# Redesigning a nanobody against an ester cyclase

The surface this nanobody covers on its target, an ester cyclase from Micrococcales, is a patchwork of helices, strands and loops, with both oily and polar side chains.

Target sequence: MAESPSKGVVREFYARYPDLGAAVELFADGFVLHGPGGSVSTADDFQQTESVLIAAVPDARITVEEQIAEGEKVATRWSWRGTFQNSWMGLEPTGADIAFTAVVIDRVVDGRIEERWVEADVFGLMSKLGAIPPMQG

Starting nanobody: QVQLVESGGGLVQSGDSLRLSCTASGRTDELDVMGWYRQAPGKRRELVADIARDGKALYADSVKGRFTISRDNTKDTVYLQMNSLKPEDTAVYYCNAFSSLGFKLYWGKGTQVTVSS

The predicted pose of the binder on its target:
Amino acid sequence: MAESPSKGVVREFYARYPDLGAAVELFADGFVLHGPGGSVSTADDFQQTESVLIAAVPDARITVEEQIAEGEKVATRWSWRGTFQNSWMGLEPTGADIAFTAVVIDRVVDGRIEERWVEADVFGLMSKLGAIPPMQG
Amino acid sequence: QVQLVESGGGLVQSGDSLRLSCTASGRTDELDVMGWYRQAPGKRRELVADIARDGKALYADSVKGRFTISRDNTKDTVYLQMNSLKPEDTAVYYCNAFSSLGFKLYWGKGTQVTVSS
Repeated sequence: MAESPSKGVVREFYARYPDLGAAVELFADGFVLHGPGGSVSTADDFQQTESVLIAAVPDARITVEEQIAEGEKVATRWSWRGTFQNSWMGLEPTGADIAFTAVVIDRVVDGRIEERWVEADVFGLMSKLGAIPPMQG
Repeated sequence: QVQLVESGGGLVQSGDSLRLSCTASGRTDELDVMGWYRQAPGKRRELVADIARDGKALYADSVKGRFTISRDNTKDTVYLQMNSLKPEDTAVYYCNAFSSLGFKLYWGKGTQVTVSS
């Protein structure tokens, strides 16, 4: 059985990351992202927000750990990693390894990502950046 | 949600001053950092200045000594005083705010600043 074409579209998105200009070309014109905390973002909001993080962590990489597809939807579990090298939101860089994980659901129509739902370990990310106290062990 | 509304942009001559303001509305009690980014055509959006609730400010090297950021927490408003403006300061200036509790960066729609020689 051939793998879902929708998986291919989403895999290509992550292959283009962190080249955000190229990656967002896979978004449909009416793209909507549903983020942590119930936020809603456009493609431009996503690109600008992500570019601020990448500027702080220039060696950012995403590894796709697994994908599951049903119909138009693709669930991707990934890990994100890099080094905190430049200031972010008033925080001084620490040189620390930053790593966090997410599960993202994409709805893919006609070769484009129409809608995205993100569930990410934002607490882990923020703790590693020094924006909140680290968890006690 | 938080909405950010900028004002104060315009066309000025080299050496002039402008003051930008940005007012946040909505769930603003959780905004840890407010600030300004700018974007010139064909360039990436870059930090200009930001300021925490306690008044601690950070500036890009290119604007130090010329720009001053300040914040009025009672009005949920951030200001950018831009002195000794240069043609290279020409850009769309975007208000930005960060909430650590919501894990969210908010962006305004931007205000154009154009500095002619």

All structures and binding changes here come from computer prediction, not from experiment. Numbering runs sequentially along each chain rather than following an antibody scheme. Residues belong to the nanobody unless marked as the target's.

Initially, CDR3 and the nearby framework lie across target Gln48, Thr49 and Val52, while CDR1 and CDR2 meet target Met89 and Gly90. Each round modifies the current lead, the best design so far.

## Round 1

Problem: Is predicted binding lower or higher after G102E?

Solution: Higher. In CDR3, Gly102 only grazes target Pro36, whereas glutamate has a side chain to lay against target Gly37 and Ser39. Phe103 also gains target Thr49 and Leu53, and Lys104 reaches target Asp45, suggesting a better-seated loop. This becomes the current lead.

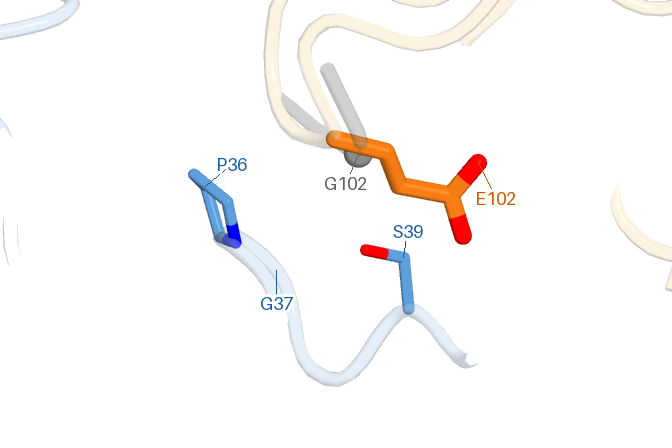
G102E beside target Pro36, Gly37 and Ser39, with the old side chain gray, the new one orange and target residues blue. Dashes in these pictures mark polar contacts in a single prediction; a bond that most other predictions lack is treated as absent in the text.

## Round 2

Problem: What does D29F do to predicted binding?

Solution: Nothing notable. Neither aspartate nor phenylalanine at this CDR1 position makes lasting contact, so the ring apparently has nothing to grip. The replacement is dropped.

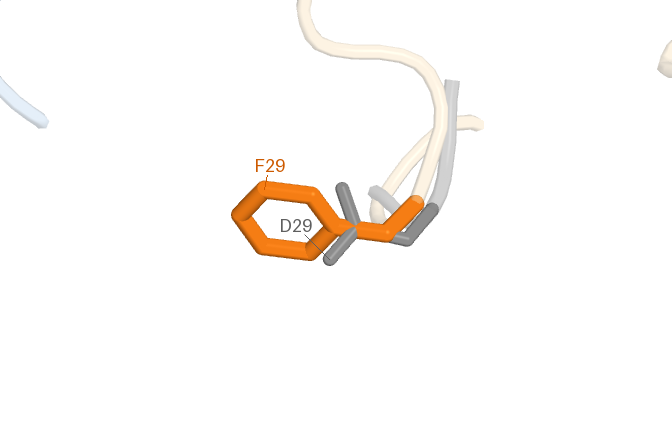
D29F, with no target residue near enough to draw.

## Round 3

Problem: Would A52R+S100E be a step backward in the model?

Solution: No, a step forward. Ala52 in CDR2 has no stable partner, but the longer arginine hydrogen-bonds to the backbone of target Met89 and leans on target Leu91. In CDR3, Glu100 rests against target Met126, which serine only brushed. Extra reach may help at either position, and both replacements are kept.

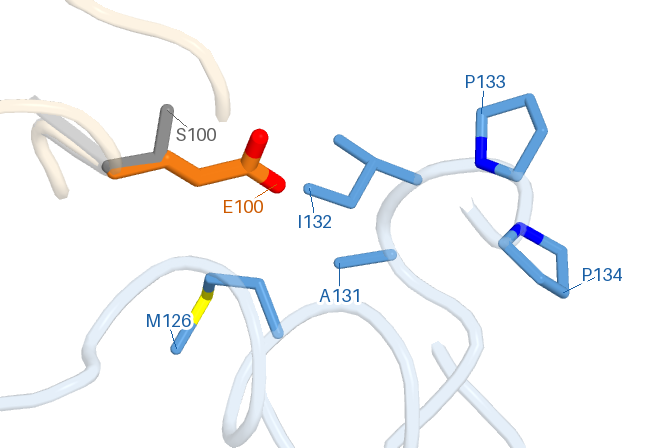
S100E near target Met126, Ala131 and Ile132.

## Round 4

Problem: Would D50N+F98L+E100Y be a predicted gain or loss for binding?

Solution: Neither one. Leu98 preserves phenylalanine's contacts with target Trp88 and Met89, and Tyr100 adds a hydrogen bond to the backbone of target Ala131. In CDR2, Asn50 bonds to the backbone of target Met89 instead of Gly90, while Arg52 loses its hydrogen bond. These changes may cancel, and the current lead stays.

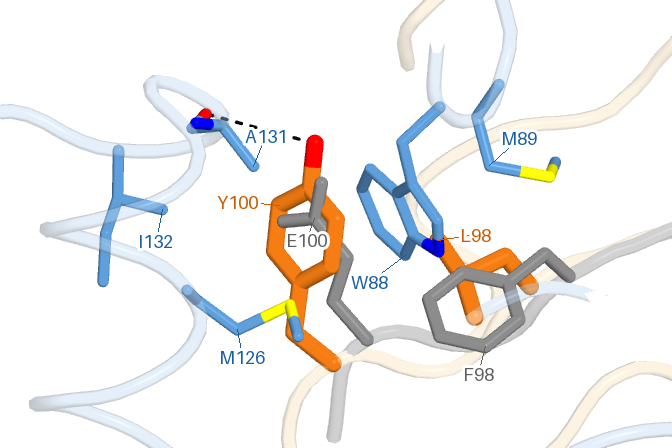
E100Y and F98L with target Trp88, Met89, Met126 and Ala131.

## Round 5

Problem: Does the V33F+L58N+F98W variant lose predicted affinity?

Solution: Yes, a great deal. Phe33 in CDR1 keeps valine's contact with target Met89, and Trp98 touches more of the target than phenylalanine did. However, Asn58 in CDR2 nearly gives up leucine's hold on target Gly90 and Glu92, and Arg52's hydrogen bond disappears. Crowding or the polar residue at 58 could be responsible. All are discarded.

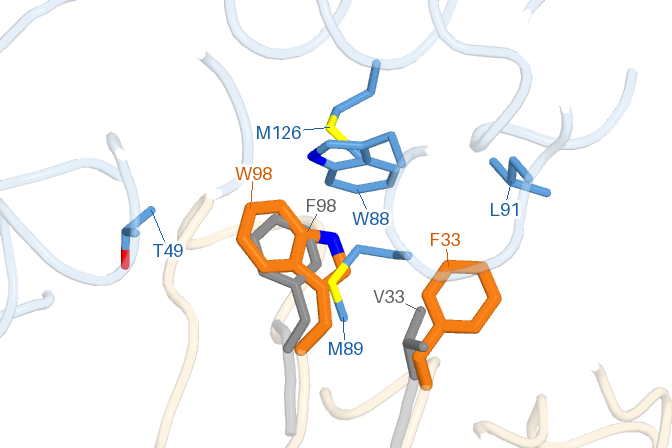
F98W and V33F around target Thr49, Trp88, Met89 and Met126.

## Round 6

Problem: Is modelled binding lower or higher after D50Y+K104F+L105Y?

Solution: Much lower. Phe104 sits against target Ser39 and Ser41 but cannot reproduce lysine's hydrogen bonds or its salt bridge to target Asp45. Tyr50 forfeits the bond to target Gly90, and Tyr105 keeps leucine's neighbours without its backbone bond to target Thr49. Rings seem poor substitutes for these polar links, so the current lead stands.

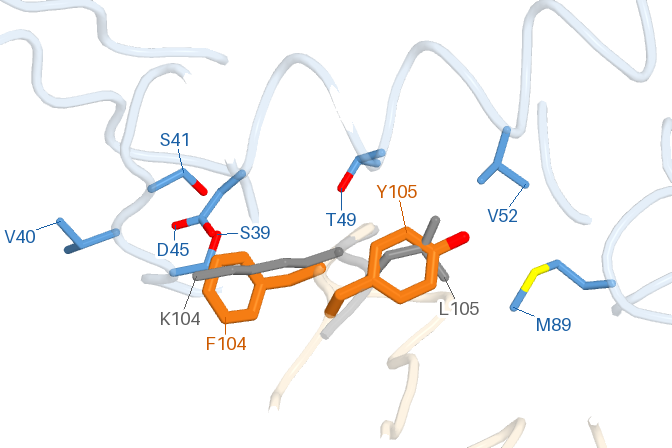
K104F and L105Y near target Ser39, Ser41, Asp45 and Thr49.

## Round 7

Problem: What does E100S+F103L+L105Q do to predicted binding?

Solution: It weakens binding severely, and the variant is rejected. The model cannot place it reliably, so its contacts are unknown. In the current lead, Phe103 nestles among target Leu53, Trp88, Val122, Leu125 and Met126. Shrinking that ring is a plausible cause, though the other replacements also alter contact sites.

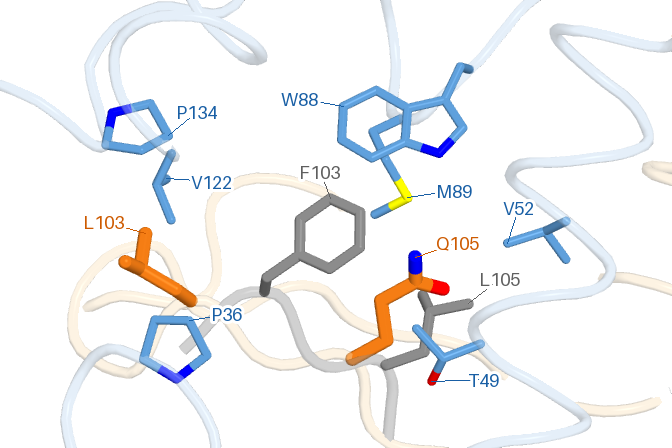
F103L and L105Q with target Thr49, Val52, Trp88 and Val122.

## Round 8

Problem: Would E30I+L58V+L101Y set predicted binding back?

Solution: No, it moves forward. Val58 retains leucine's contacts with target Gly90 and Glu92 and adds target Ser87 and Leu91, so a compact side chain may fit this loop more closely. Tyr101 touches target Gly37 just as leucine did, and position 30 in CDR1 stays off the interface. Asp50 loses its hydrogen bond. No replacement can be credited alone, and together they form the current lead.

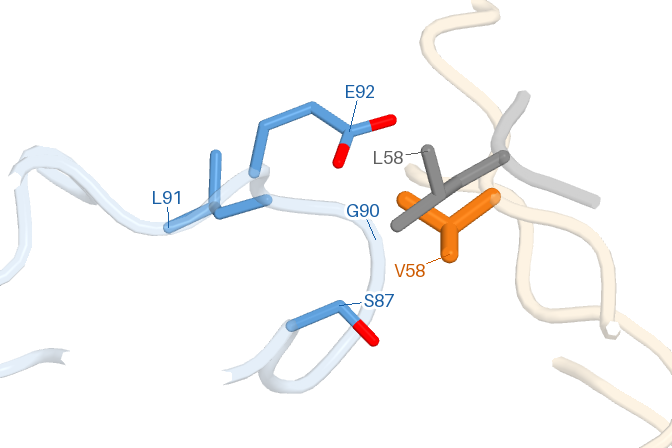
L58V against target Ser87, Gly90, Leu91 and Glu92.

## Round 9

Problem: Would K104N be a gain or a loss for computed binding?

Solution: A large loss. Asparagine hydrogen-bonds to target Ser41, but lysine's salt bridge to target Asp45 and its bond to the backbone of target Val40 are gone. This lone replacement suggests that polarity is insufficient without length and positive charge. Lys104 stays.

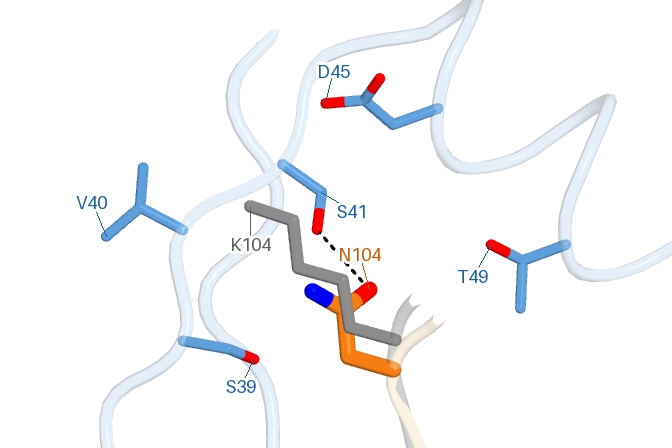
K104N beside target Ser39, Val40, Ser41 and Asp45.

## Round 10

Problem: Does the V33F+L105T variant lose affinity in the model?

Solution: Yes, affinity is lost. Thr105 keeps the backbone bond to target Thr49 but falls short of target Val52 and Met89. Phe33 again meets target Met89, and again Arg52 loses its hydrogen bond, hinting that the ring disturbs this loop contact. Neither is kept.

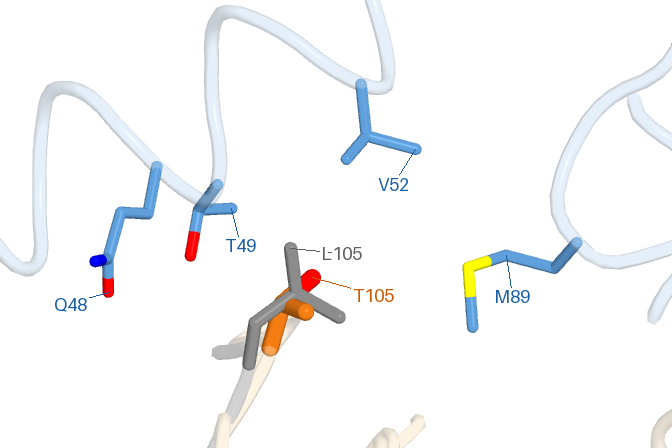
L105T with target Gln48, Thr49, Val52 and Met89.

## Round 11

Problem: Is predicted binding lower or higher after V58R+N96V+E100V?

Solution: Far lower. Arg58 forms a salt bridge with target Glu92, Val96 in CDR3 closes on target Met89, and Val100 still touches target Met126. Yet position 58 lets go of target Ser87 and Leu91, and Arg52 detaches from target Met89, Gly90 and Leu91. The new charge pair apparently cannot pay for that, and the variant is dropped.

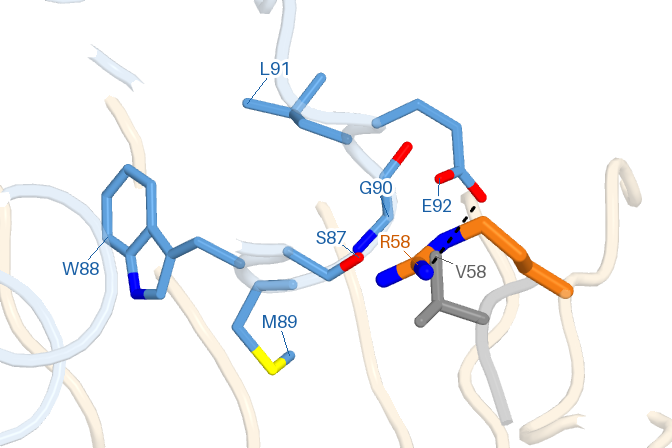
V58R along the target loop from Ser87 to Glu92.

## Round 12

Problem: What does K104D+L105R do to modelled binding?

Solution: It weakens binding. Asp104 hydrogen-bonds to target Ser39 and Ser41 but puts a negative charge near target Asp45, probably turning attraction into repulsion. Arg105 bonds to target Thr49 while abandoning leucine's nonpolar contacts. The current lead is unchanged.

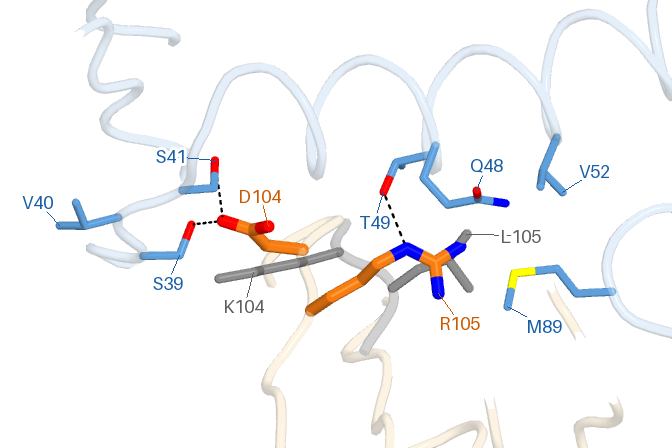
K104D and L105R near target Ser39, Ser41, Thr49 and Val52.

## Round 13

Problem: Would Y101G+E102I be a step backward in the model?

Solution: Yes, predicted binding worsens. Gly101 loses tyrosine's contact with target Gly37, although Ile102 spreads over target Pro36, Gly37 and Ser39, where glutamate touched only the serine. The contacts do not clearly explain the decline; glycine may loosen CDR3. Both replacements are discarded.

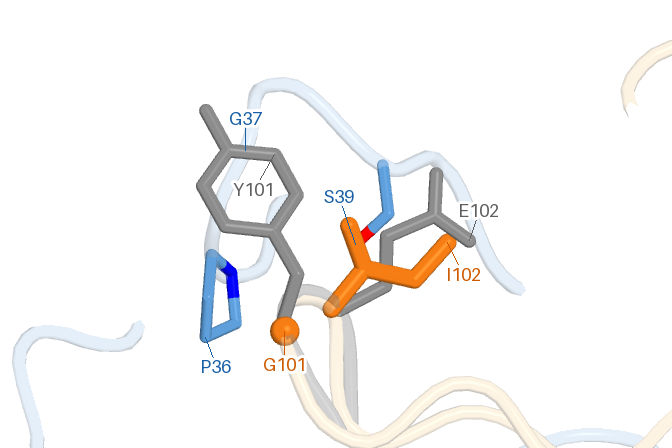
E102I and Y101G beside target Pro36, Gly37 and Ser39.

## Round 14

Problem: Would E102K+L105I be a predicted gain or loss?

Solution: A loss. Lys102 leaves target Ser39 to hydrogen-bond with the backbone of target Gly37. Ile105 keeps leucine's nonpolar partners but not the backbone bond to target Thr49, and Arg52 loses much of its contact. A slight repositioning of the nanobody could explain this, and the current lead remains.

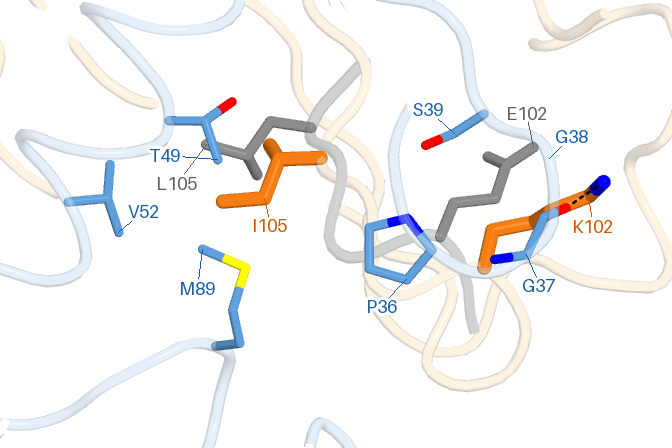
L105I and E102K with target Gly37, Ser39, Thr49 and Val52.

## Round 15

Problem: Does the V58L+E100M+E102G variant lose computed affinity?

Solution: Yes, heavily. Met100 extends to target Ala131, and Gly102 makes a backbone bond to target Ser39. But Leu58 holds only target Gly90, and Arg52 comes away from that loop. Undoing earlier replacements at 58 and 102 probably contributes, and the variant is set aside.

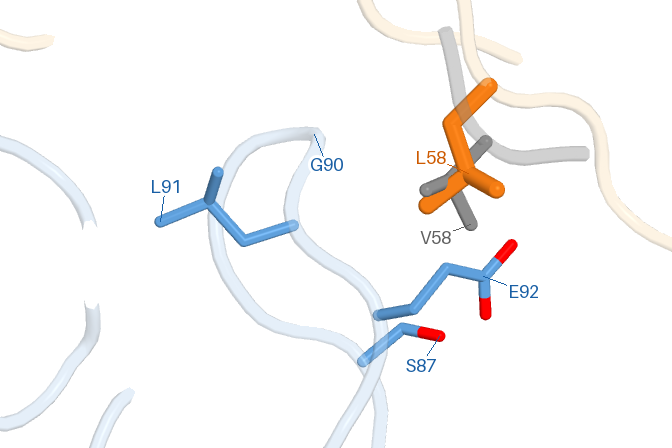
V58L next to target Ser87, Gly90, Leu91 and Glu92.

## Round 16

Problem: Is predicted binding lower or higher after F98S?

Solution: Much lower. Serine still touches target Met89 but loses target Trp88. Since leucine kept both contacts in round 4 with no overall penalty, this site seems to need nonpolar bulk, though not necessarily a ring. Phe98 is retained.

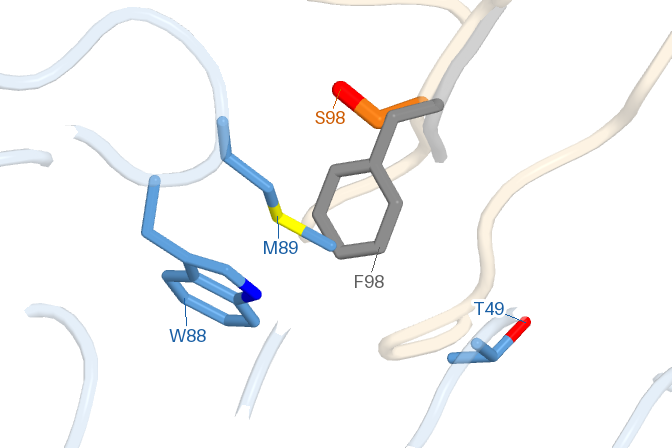
F98S near target Thr49, Trp88 and Met89.

## Round 17

Problem: What does R52E+F103Y do to predicted binding?

Solution: It weakens binding sharply. Glu52 makes no lasting contact and, unlike arginine, cannot donate a side-chain hydrogen bond to the target backbone. Tyr103 keeps most of phenylalanine's partners but loses target Leu53, and its hydroxyl may sit poorly in oily surroundings. Either could be at fault, and neither is kept.

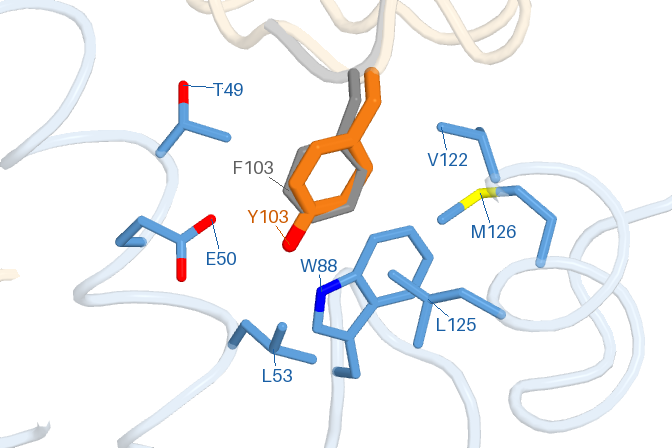
F103Y among target Thr49, Leu53, Val122, Leu125 and Met126.

## Round 18

Problem: Would R27Q+E100D+L105N be a step backward in the model?

Solution: No, more like standing still. Position 27 in CDR1 remains out of contact, and Asp100 meets target Met126 as glutamate did. Asn105 sheds leucine's nonpolar contacts but keeps the backbone bond to target Thr49, while framework Tyr37 gains target Met89 and Phe103 gains target Trp88. Those contacts may compensate, but the current lead stays.

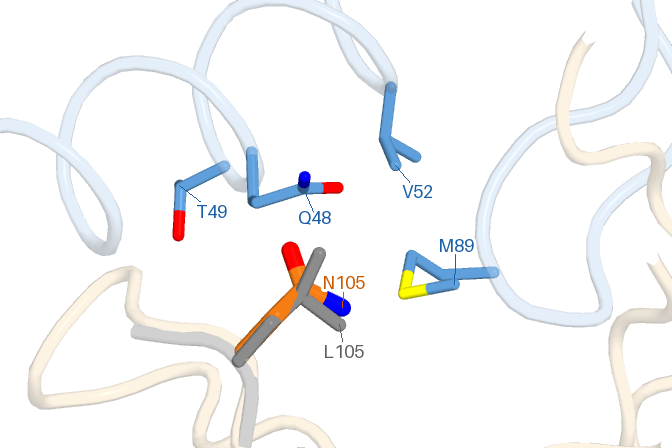
L105N beside target Gln48, Thr49, Val52 and Met89.

## The best design

The round 8 design finishes on top, carrying E30I+A52R+L58V+S100E+L101Y+G102E. It is predicted to bind far better than the starting nanobody, and its interface is modelled with confidence.

Final sequence: QVQLVESGGGLVQSGDSLRLSCTASGRTDILDVMGWYRQAPGKRRELVADIRRDGKAVYADSVKGRFTISRDNTKDTVYLQMNSLKPEDTAVYYCNAFSEYEFKLYWGKGTQVTVSS

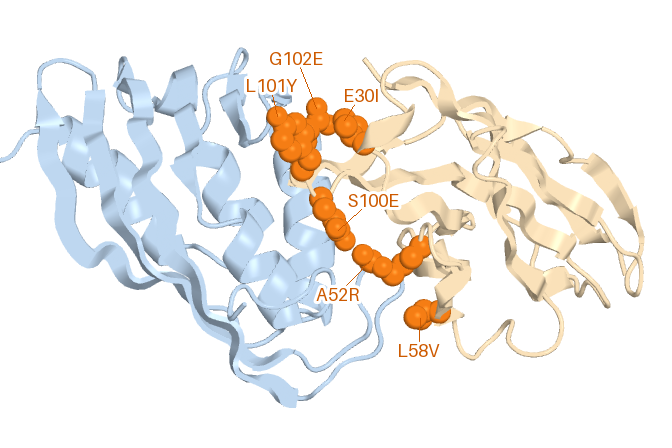
The final complex, with the target pale blue, the nanobody pale orange and side chains that differ from the start as orange spheres.

## What this target wants

The predictions favor a long, positive side chain at 104, facing target Asp45, and a sizeable nonpolar one at 98, against target Trp88 and Met89. These have the clearest support, from single replacements, as does glutamate over glycine at 102.

Evidence from combined replacements favors Phe103 in the oily patch around target Leu53, Val122 and Met126, with Arg52 and a compact Val58 holding the target loop from Ser87 to Glu92. Position 100 accepts some variety. Leucine suits 105, although asparagine, keeping the backbone bond to target Thr49, appears tolerable.

The modelled results argue against removing the charge at 104, making 98 small and polar, or placing a ring at 33. They also discourage changes that pull Arg52 off its loop, even in exchange for a new salt bridge.